Side-chain changes in a minibinder against a Treponema single-stranded DNA-binding protein

The surface that the binder covers on this single-stranded DNA-binding protein from Treponema sp. is made up of a short helix, neighbouring strands and a proline-rich loop towards the C-terminus. The binder is a 67-residue protein with three helices.

Target: MNSITLHGKVTKNAEMKLVYIGREPTPVAVFTVVDIGLPYQQSEPLFIQVNYRKEAASLIYKYLVENKEILIHGMLRQKFVRDGESGNKSVRYFILAETVELLPVFPPKHTKDQAESREEEK

Starting binder: SRRGRELARLLRRMARIEKLLGGDELDPRIPEVLRRLNLAGNADSPAERERVMREFEAFAEREARRR

All structures and effects on binding described here are a model's predictions, plausible but not measured. Each mutant carries one or more swaps in the binder and is compared with the reference, the best design up to that point. The first reference is the starting binder, which the model cannot place on the target with confidence.

(1) P28F is expected to help. The binder now takes up a defined position, with F28, in the loop before helix 2, resting against target Y63, K68 and L102. An aromatic ring offers more nonpolar surface than proline and may anchor the loop between these side chains, although freeing the backbone could also contribute. This mutant becomes the reference.

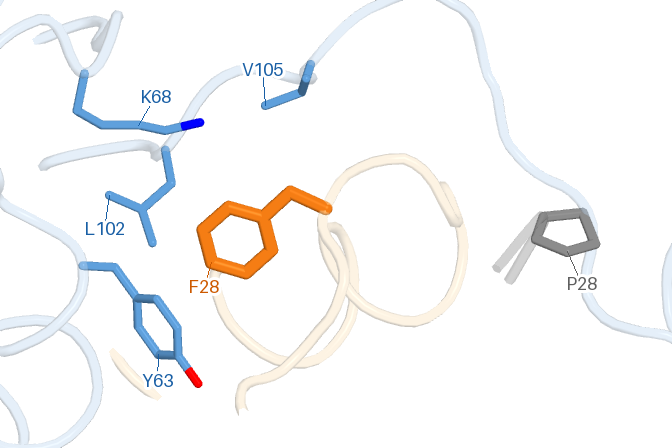
P28F near target Y63, K68, L102 and V105, with the old binder laid onto the new pose; in all close-ups the old side chain is gray, the new one orange and the target's residues blue. Only one of the repeated predictions is pictured each time, with dashes for its possible hydrogen bonds; only those that persist from model to model count as bonds in the text.

(2) With L34D+G41A+F56Y, predicted affinity falls, and the binder's placement becomes uncertain. In the reference, helix 2 lays L34 against target L102, L103 and P104, and the G41 backbone hydrogen-bonds to target Y52; F56, in helix 3, has no consistent contact. A carboxylate on a nonpolar patch is the likeliest cause, but the swaps are not tested separately. The reference stands.

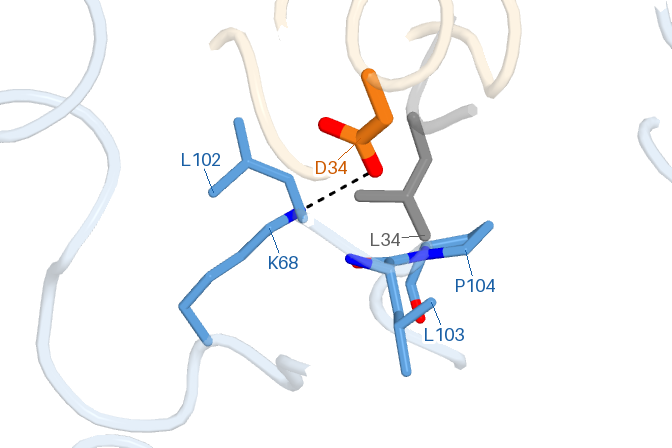
L34D beside target K68, L102, L103 and P104.

(3) R3H+R36F+G41A is superior by the score. Binder A41 keeps the backbone hydrogen bond to target Y52 and adds contact with target I60. H3, in helix 1, gives up the arginine's salt bridge to target E24, while position 36 stays off the interface. The new methyl group may fill a small gap and steady helix 2, though credit cannot be assigned to it alone. All three swaps are carried forward.

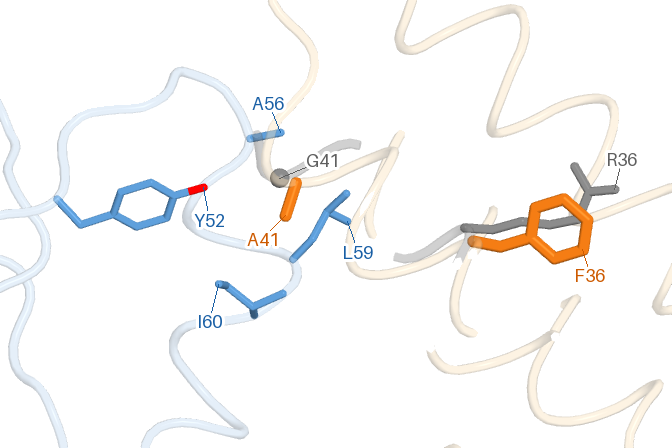
G41A and R36F, shown with target Y52, A56, L59 and I60.

(4) D27Q+D44E is expected to hurt. Both binder aspartates lie in loops and form salt bridges, D27 with target K109 and D44 with target K54. Q27 instead leans on target Y63, and E44 sits near the like charge of target E98. Binder L26 and F28 also lose Y63, and F28 loses target K68. The lost charge pairs and disturbed loop packing probably both matter. Neither swap is kept.

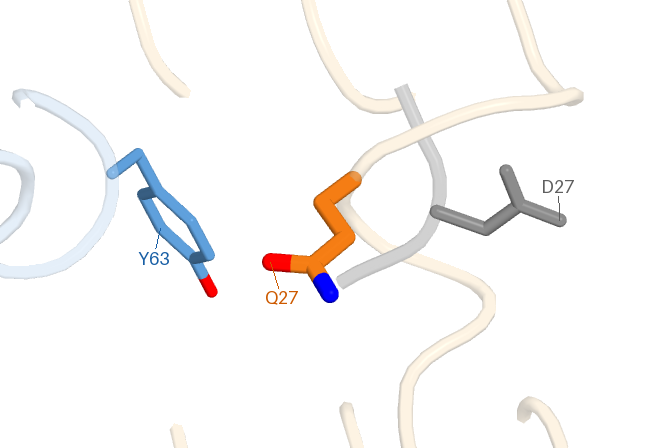
D27Q and target Y63, with the old binder superimposed on the new pose.

(5) Predicted affinity falls sharply for L26P+I30W+L34M. The binder's loop residues L26 and I30 lie against target Y63 and K109, respectively, and neither replacement holds a contact. The binder shifts, and its F28 leaves target L102. Since M34 preserves the leucine's contacts with target L102, L103 and P104, suspicion rests on the rigid proline and bulky tryptophan in the loop. The mutant is set aside.

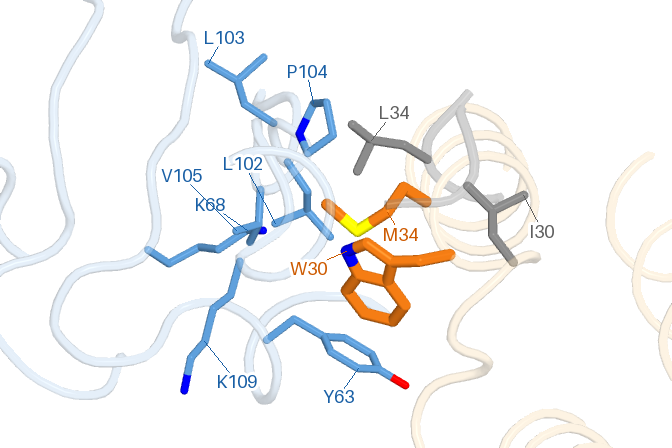
L34M and I30W, with target Y63, K68, L102 to V105, and K109.

(6) E18H+F28M+R29M is inferior by the score. In helix 1, E18 has a salt bridge to target K62 and a hydrogen bond to target Y63, whereas histidine only grazes them. M28 loses the phenylalanine's contacts altogether. M29 moves to Y63, abandoning the arginine's packing on target V105, P108 and K109 and its backbone hydrogen bond with K109. Any of these losses could explain the result, and the reference is retained.

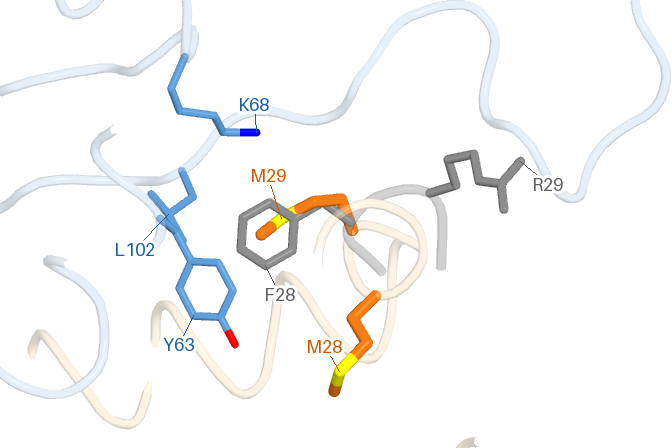
R29M and F28M near target Y63, K68 and L102, with the old binder overlaid on the new pose.

(7) I30R leaves predicted affinity essentially unchanged. The isoleucine touches target K109, while the arginine finds no lasting partner. This loop contact therefore seems dispensable, as might be expected of packing against a flexible lysine. The reference keeps I30.

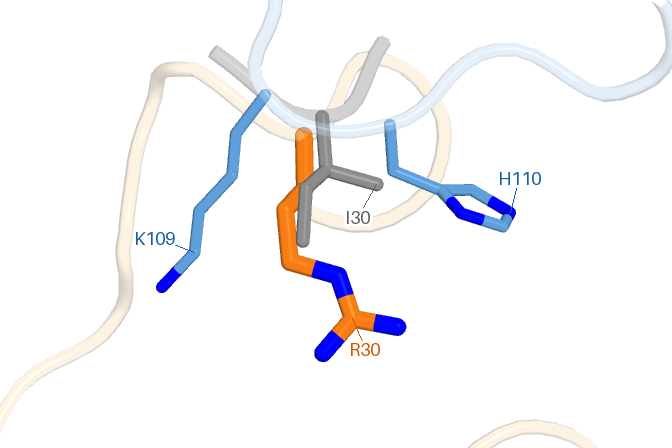
I30R next to target K109 and H110.

(8) R49M is about level with the reference by the score. From helix 3, R49 forms a salt bridge with target E55 and lies against target A56. Methionine merely brushes A56, and the hydrogen bond from binder N42 to target Y52 also disappears. The salt bridge may be worth little because water competes for both charges. The swap is not adopted.

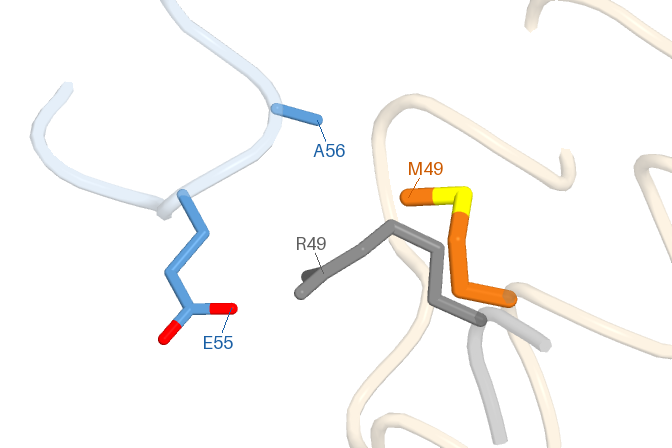
R49M opposite target E55 and A56.

(9) For N42Y, predicted affinity falls. Late in helix 2, N42 hydrogen-bonds to target Y52 and the backbone of target V100, and touches target T99. Tyrosine lies on T99 and target E101 without either bond. Binder A41 loses target Y52 and I60, and binder N38 loses its packing on E101. The ring appears too large here, and a new backbone hydrogen bond between binder F28 and target V105 does not compensate. N42 stays.

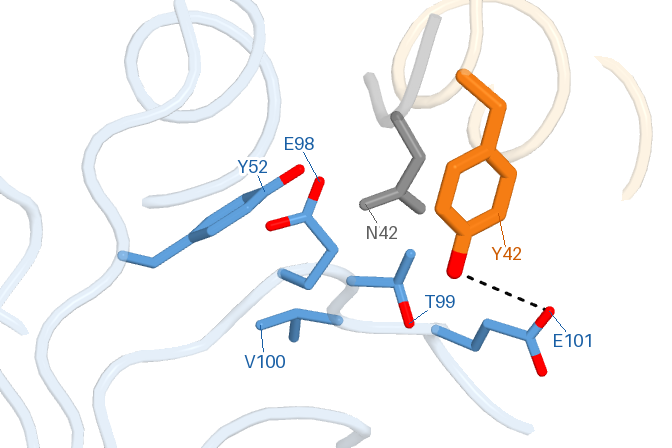
N42Y among target Y52 and E98 to E101.

(10) L34Q+N38K+N42E is expected to hurt severely, and no reliable pose remains. All three swaps alter the face of helix 2 that meets the target. Besides the contacts already described for binder L34 and N42, N38 lies against target E101 and L102 and hydrogen-bonds to the L102 backbone. Glutamine adds polarity to a nonpolar contact, lysine may be too long for that hydrogen bond, and glutamate could be repelled by target E98 and E101. Their shares are unknown, and none is kept.

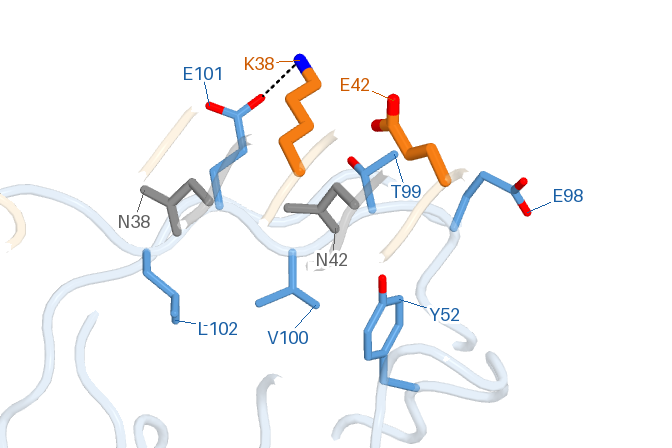
N42E and N38K, with target Y52 and E98 to L102.

(11) P31I+L37V is far inferior by the score, and the model can no longer place the binder confidently. P31, at the start of helix 2, hardly reaches target K109, but L37 nestles among target L59, I60, Y63 and L102. Valine is shorter and less suited to a helix, so it may leave this hydrophobic hollow unfilled. Removing the proline could also change how the helix begins. The reference is unchanged.

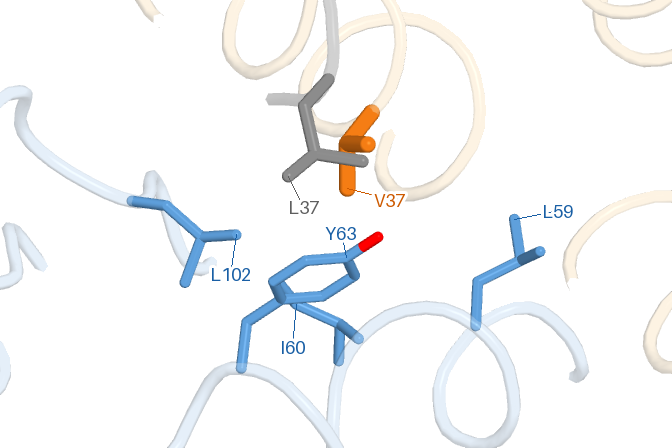
L37V facing target L59, I60, Y63 and L102.

(12) Predicted affinity falls with L10M+A40P. In helix 1, methionine makes weaker contact with target L59 than L10 does. In helix 2, proline packs on L59, which A40 only skims along with target A56, and binder M14 gains target Y63. The contacts alone do not explain the decline; a proline within helix 2 may strain the fold. Both swaps are dropped.

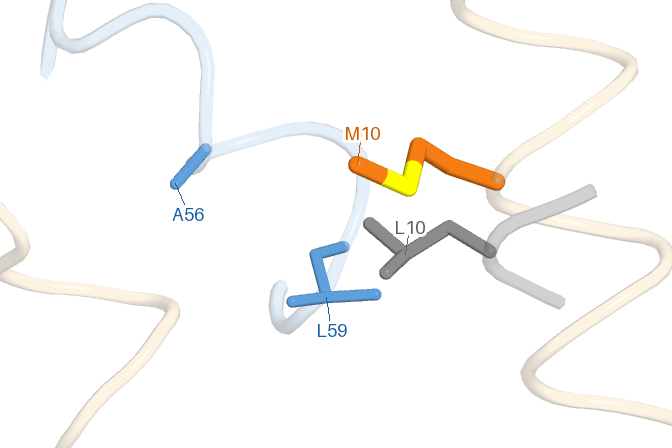
L10M close to target A56 and L59.

(13) G4A+L7F is expected to help. Both positions lie in helix 1. Where L7 touches only target S58, phenylalanine also reaches target M16, P27 and Y61. Binder H3 gains a hydrogen bond to target E55, the binder's D24 backbone gains one to target K62, and binder M53 meets target L59. A4 has no regular contact but may stabilise the helix, so either swap could contribute. The pair enters the reference.

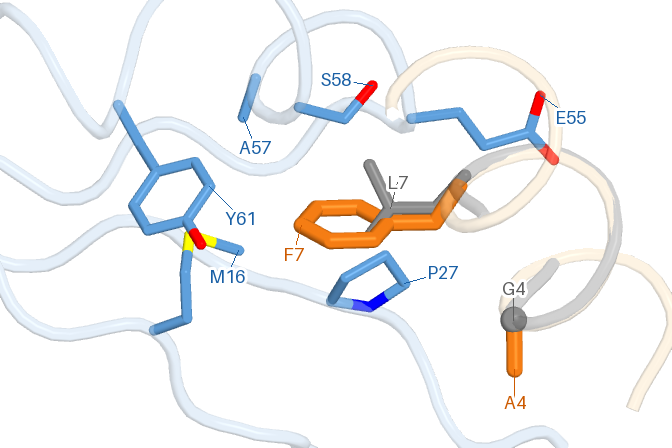
L7F and G4A, with target M16, P27, E55, A57, S58 and Y61, and the old binder laid onto the new pose.

(14) With F7M+E25M+L34A, predicted affinity rises markedly. M7 exchanges the ring's wider reach for contact with target E55, S58 and L59. In the loop, M25 covers target K62 as well as the Y63 that glutamate touches. A34 keeps target P104 but releases target L102. Binder M14 and E18 now pack on Y63, and binder F28 forms a backbone hydrogen bond with target V105. Lost are the binder's H3 bond to E55, L10 packing on L59 and L26 backbone bond to Y63. Together the swaps may let the binder settle more closely around Y63, though none is isolated. This mutant is the new reference.

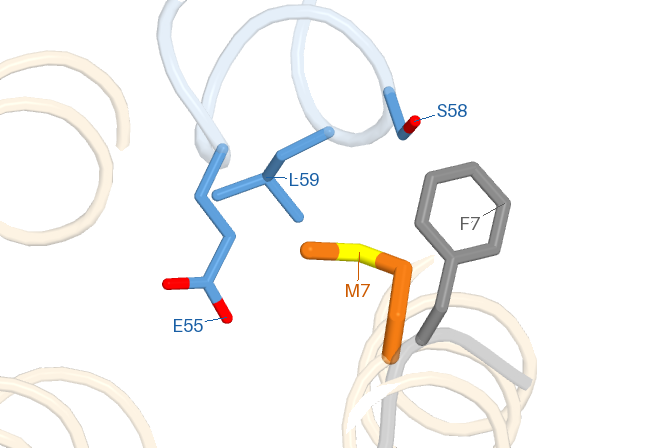
F7M against target E55, S58 and L59, with the old binder superimposed on the new pose.

(15) N42D is expected neither to help nor to hurt. In the current reference, binder N42 only grazes target Y52, T99, V100 and E101, and aspartate likewise grazes Y52 and T99. Little seems to be at stake now for a side chain of the same size, even a charged one. Asparagine is retained.

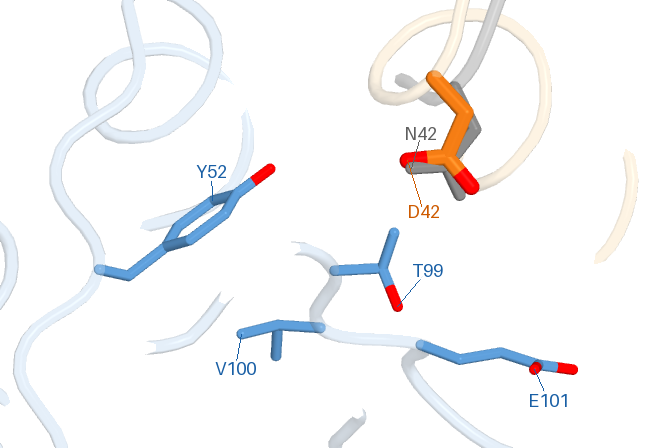
N42D alongside target Y52, T99, V100 and E101.

(16) L11A+R29K+E32Y is much inferior by the score. Shortening L11 in helix 1 removes its contact with target L59. K29 keeps the arginine's charge but loses the backbone hydrogen bond with target K109 and scarcely reaches target V105 and P107. Position 32 remains off the interface. The binder shifts: its N38 and A41 regain earlier contacts, while M7, E18 and D24 lose contacts along the target helix. The first two swaps are the more likely causes, and all three are discarded.

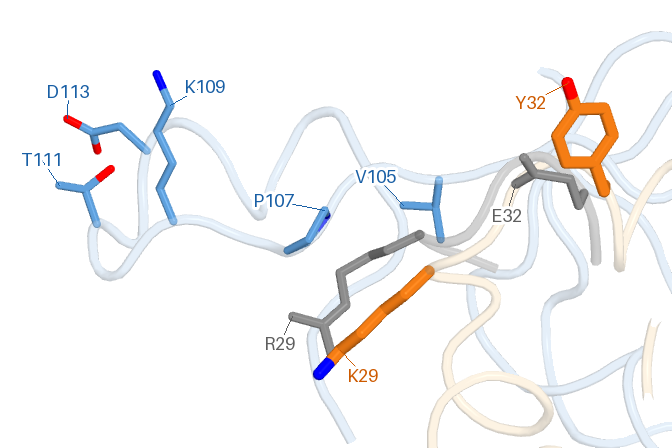
R29K and E32Y, with target V105, P107, K109, T111 and D113.

(17) A34Y lowers predicted affinity steeply. Tyrosine still touches target P104, but binder E18 loses its packing on target Y63 and binder P31 loses target P108. New contacts from binder H3 to target E24 and E55, and from binder E6 to E55, do not make up for this. As alanine, leucine and methionine can all sit on P104, the rigid ring probably wedges helix 2 out of position. A34 remains.

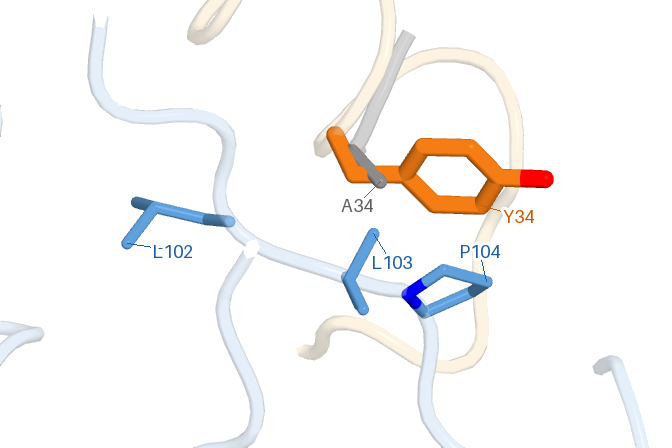
A34Y beside target L102, L103 and P104.

The best design overall is mutant 14, which is far superior to the start by the score and has a confidently predicted interface. Relative to the starting binder, it carries R3H+G4A+L7M+E25M+P28F+L34A+R36F+G41A.

Final binder: SRHAREMARLLRRMARIEKLLGGDMLDFRIPEVARFLNLAANADSPAERERVMREFEAFAEREARRR

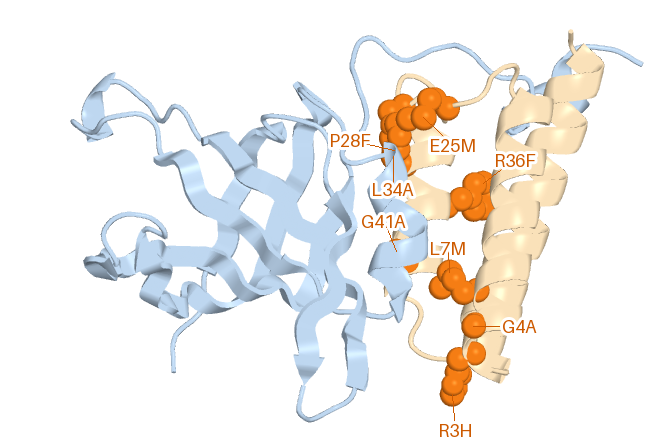
The whole final complex, with the target pale blue, the binder pale orange and side chains that differ from the start as orange spheres.

The predictions favor a binder that covers target L59, I60, Y63 and L102 with nonpolar side chains. Binder F28 has the clearest individual support, placing an aromatic ring against target Y63, K68 and L102. Beside it, binder L37 fills the hydrophobic hollow, M7, L11 and M14 line the target helix, and M25 and L26 close around Y63. Position 34 appears to need a nonpolar residue of modest size against target P104, with alanine in the best design.

Polar contacts border this core. Binder E18 pairs with target K62 and Y63, D27 with target K109, and N38 with the target L102 backbone, while F28 and R29 bond backbone to backbone with target V105 and K109. Evidence for keeping E18, D27, R29 and N38 comes only from combined swaps. Binder positions 30 and 49 tolerate the changes tried, and position 42 accepts asparagine or aspartate.

The predictions argue most directly against tyrosine at binder positions 34 and 42. Less certainly, they disfavor polar residues at 34, shorter side chains at 11 and 37, and proline at 26 or 40.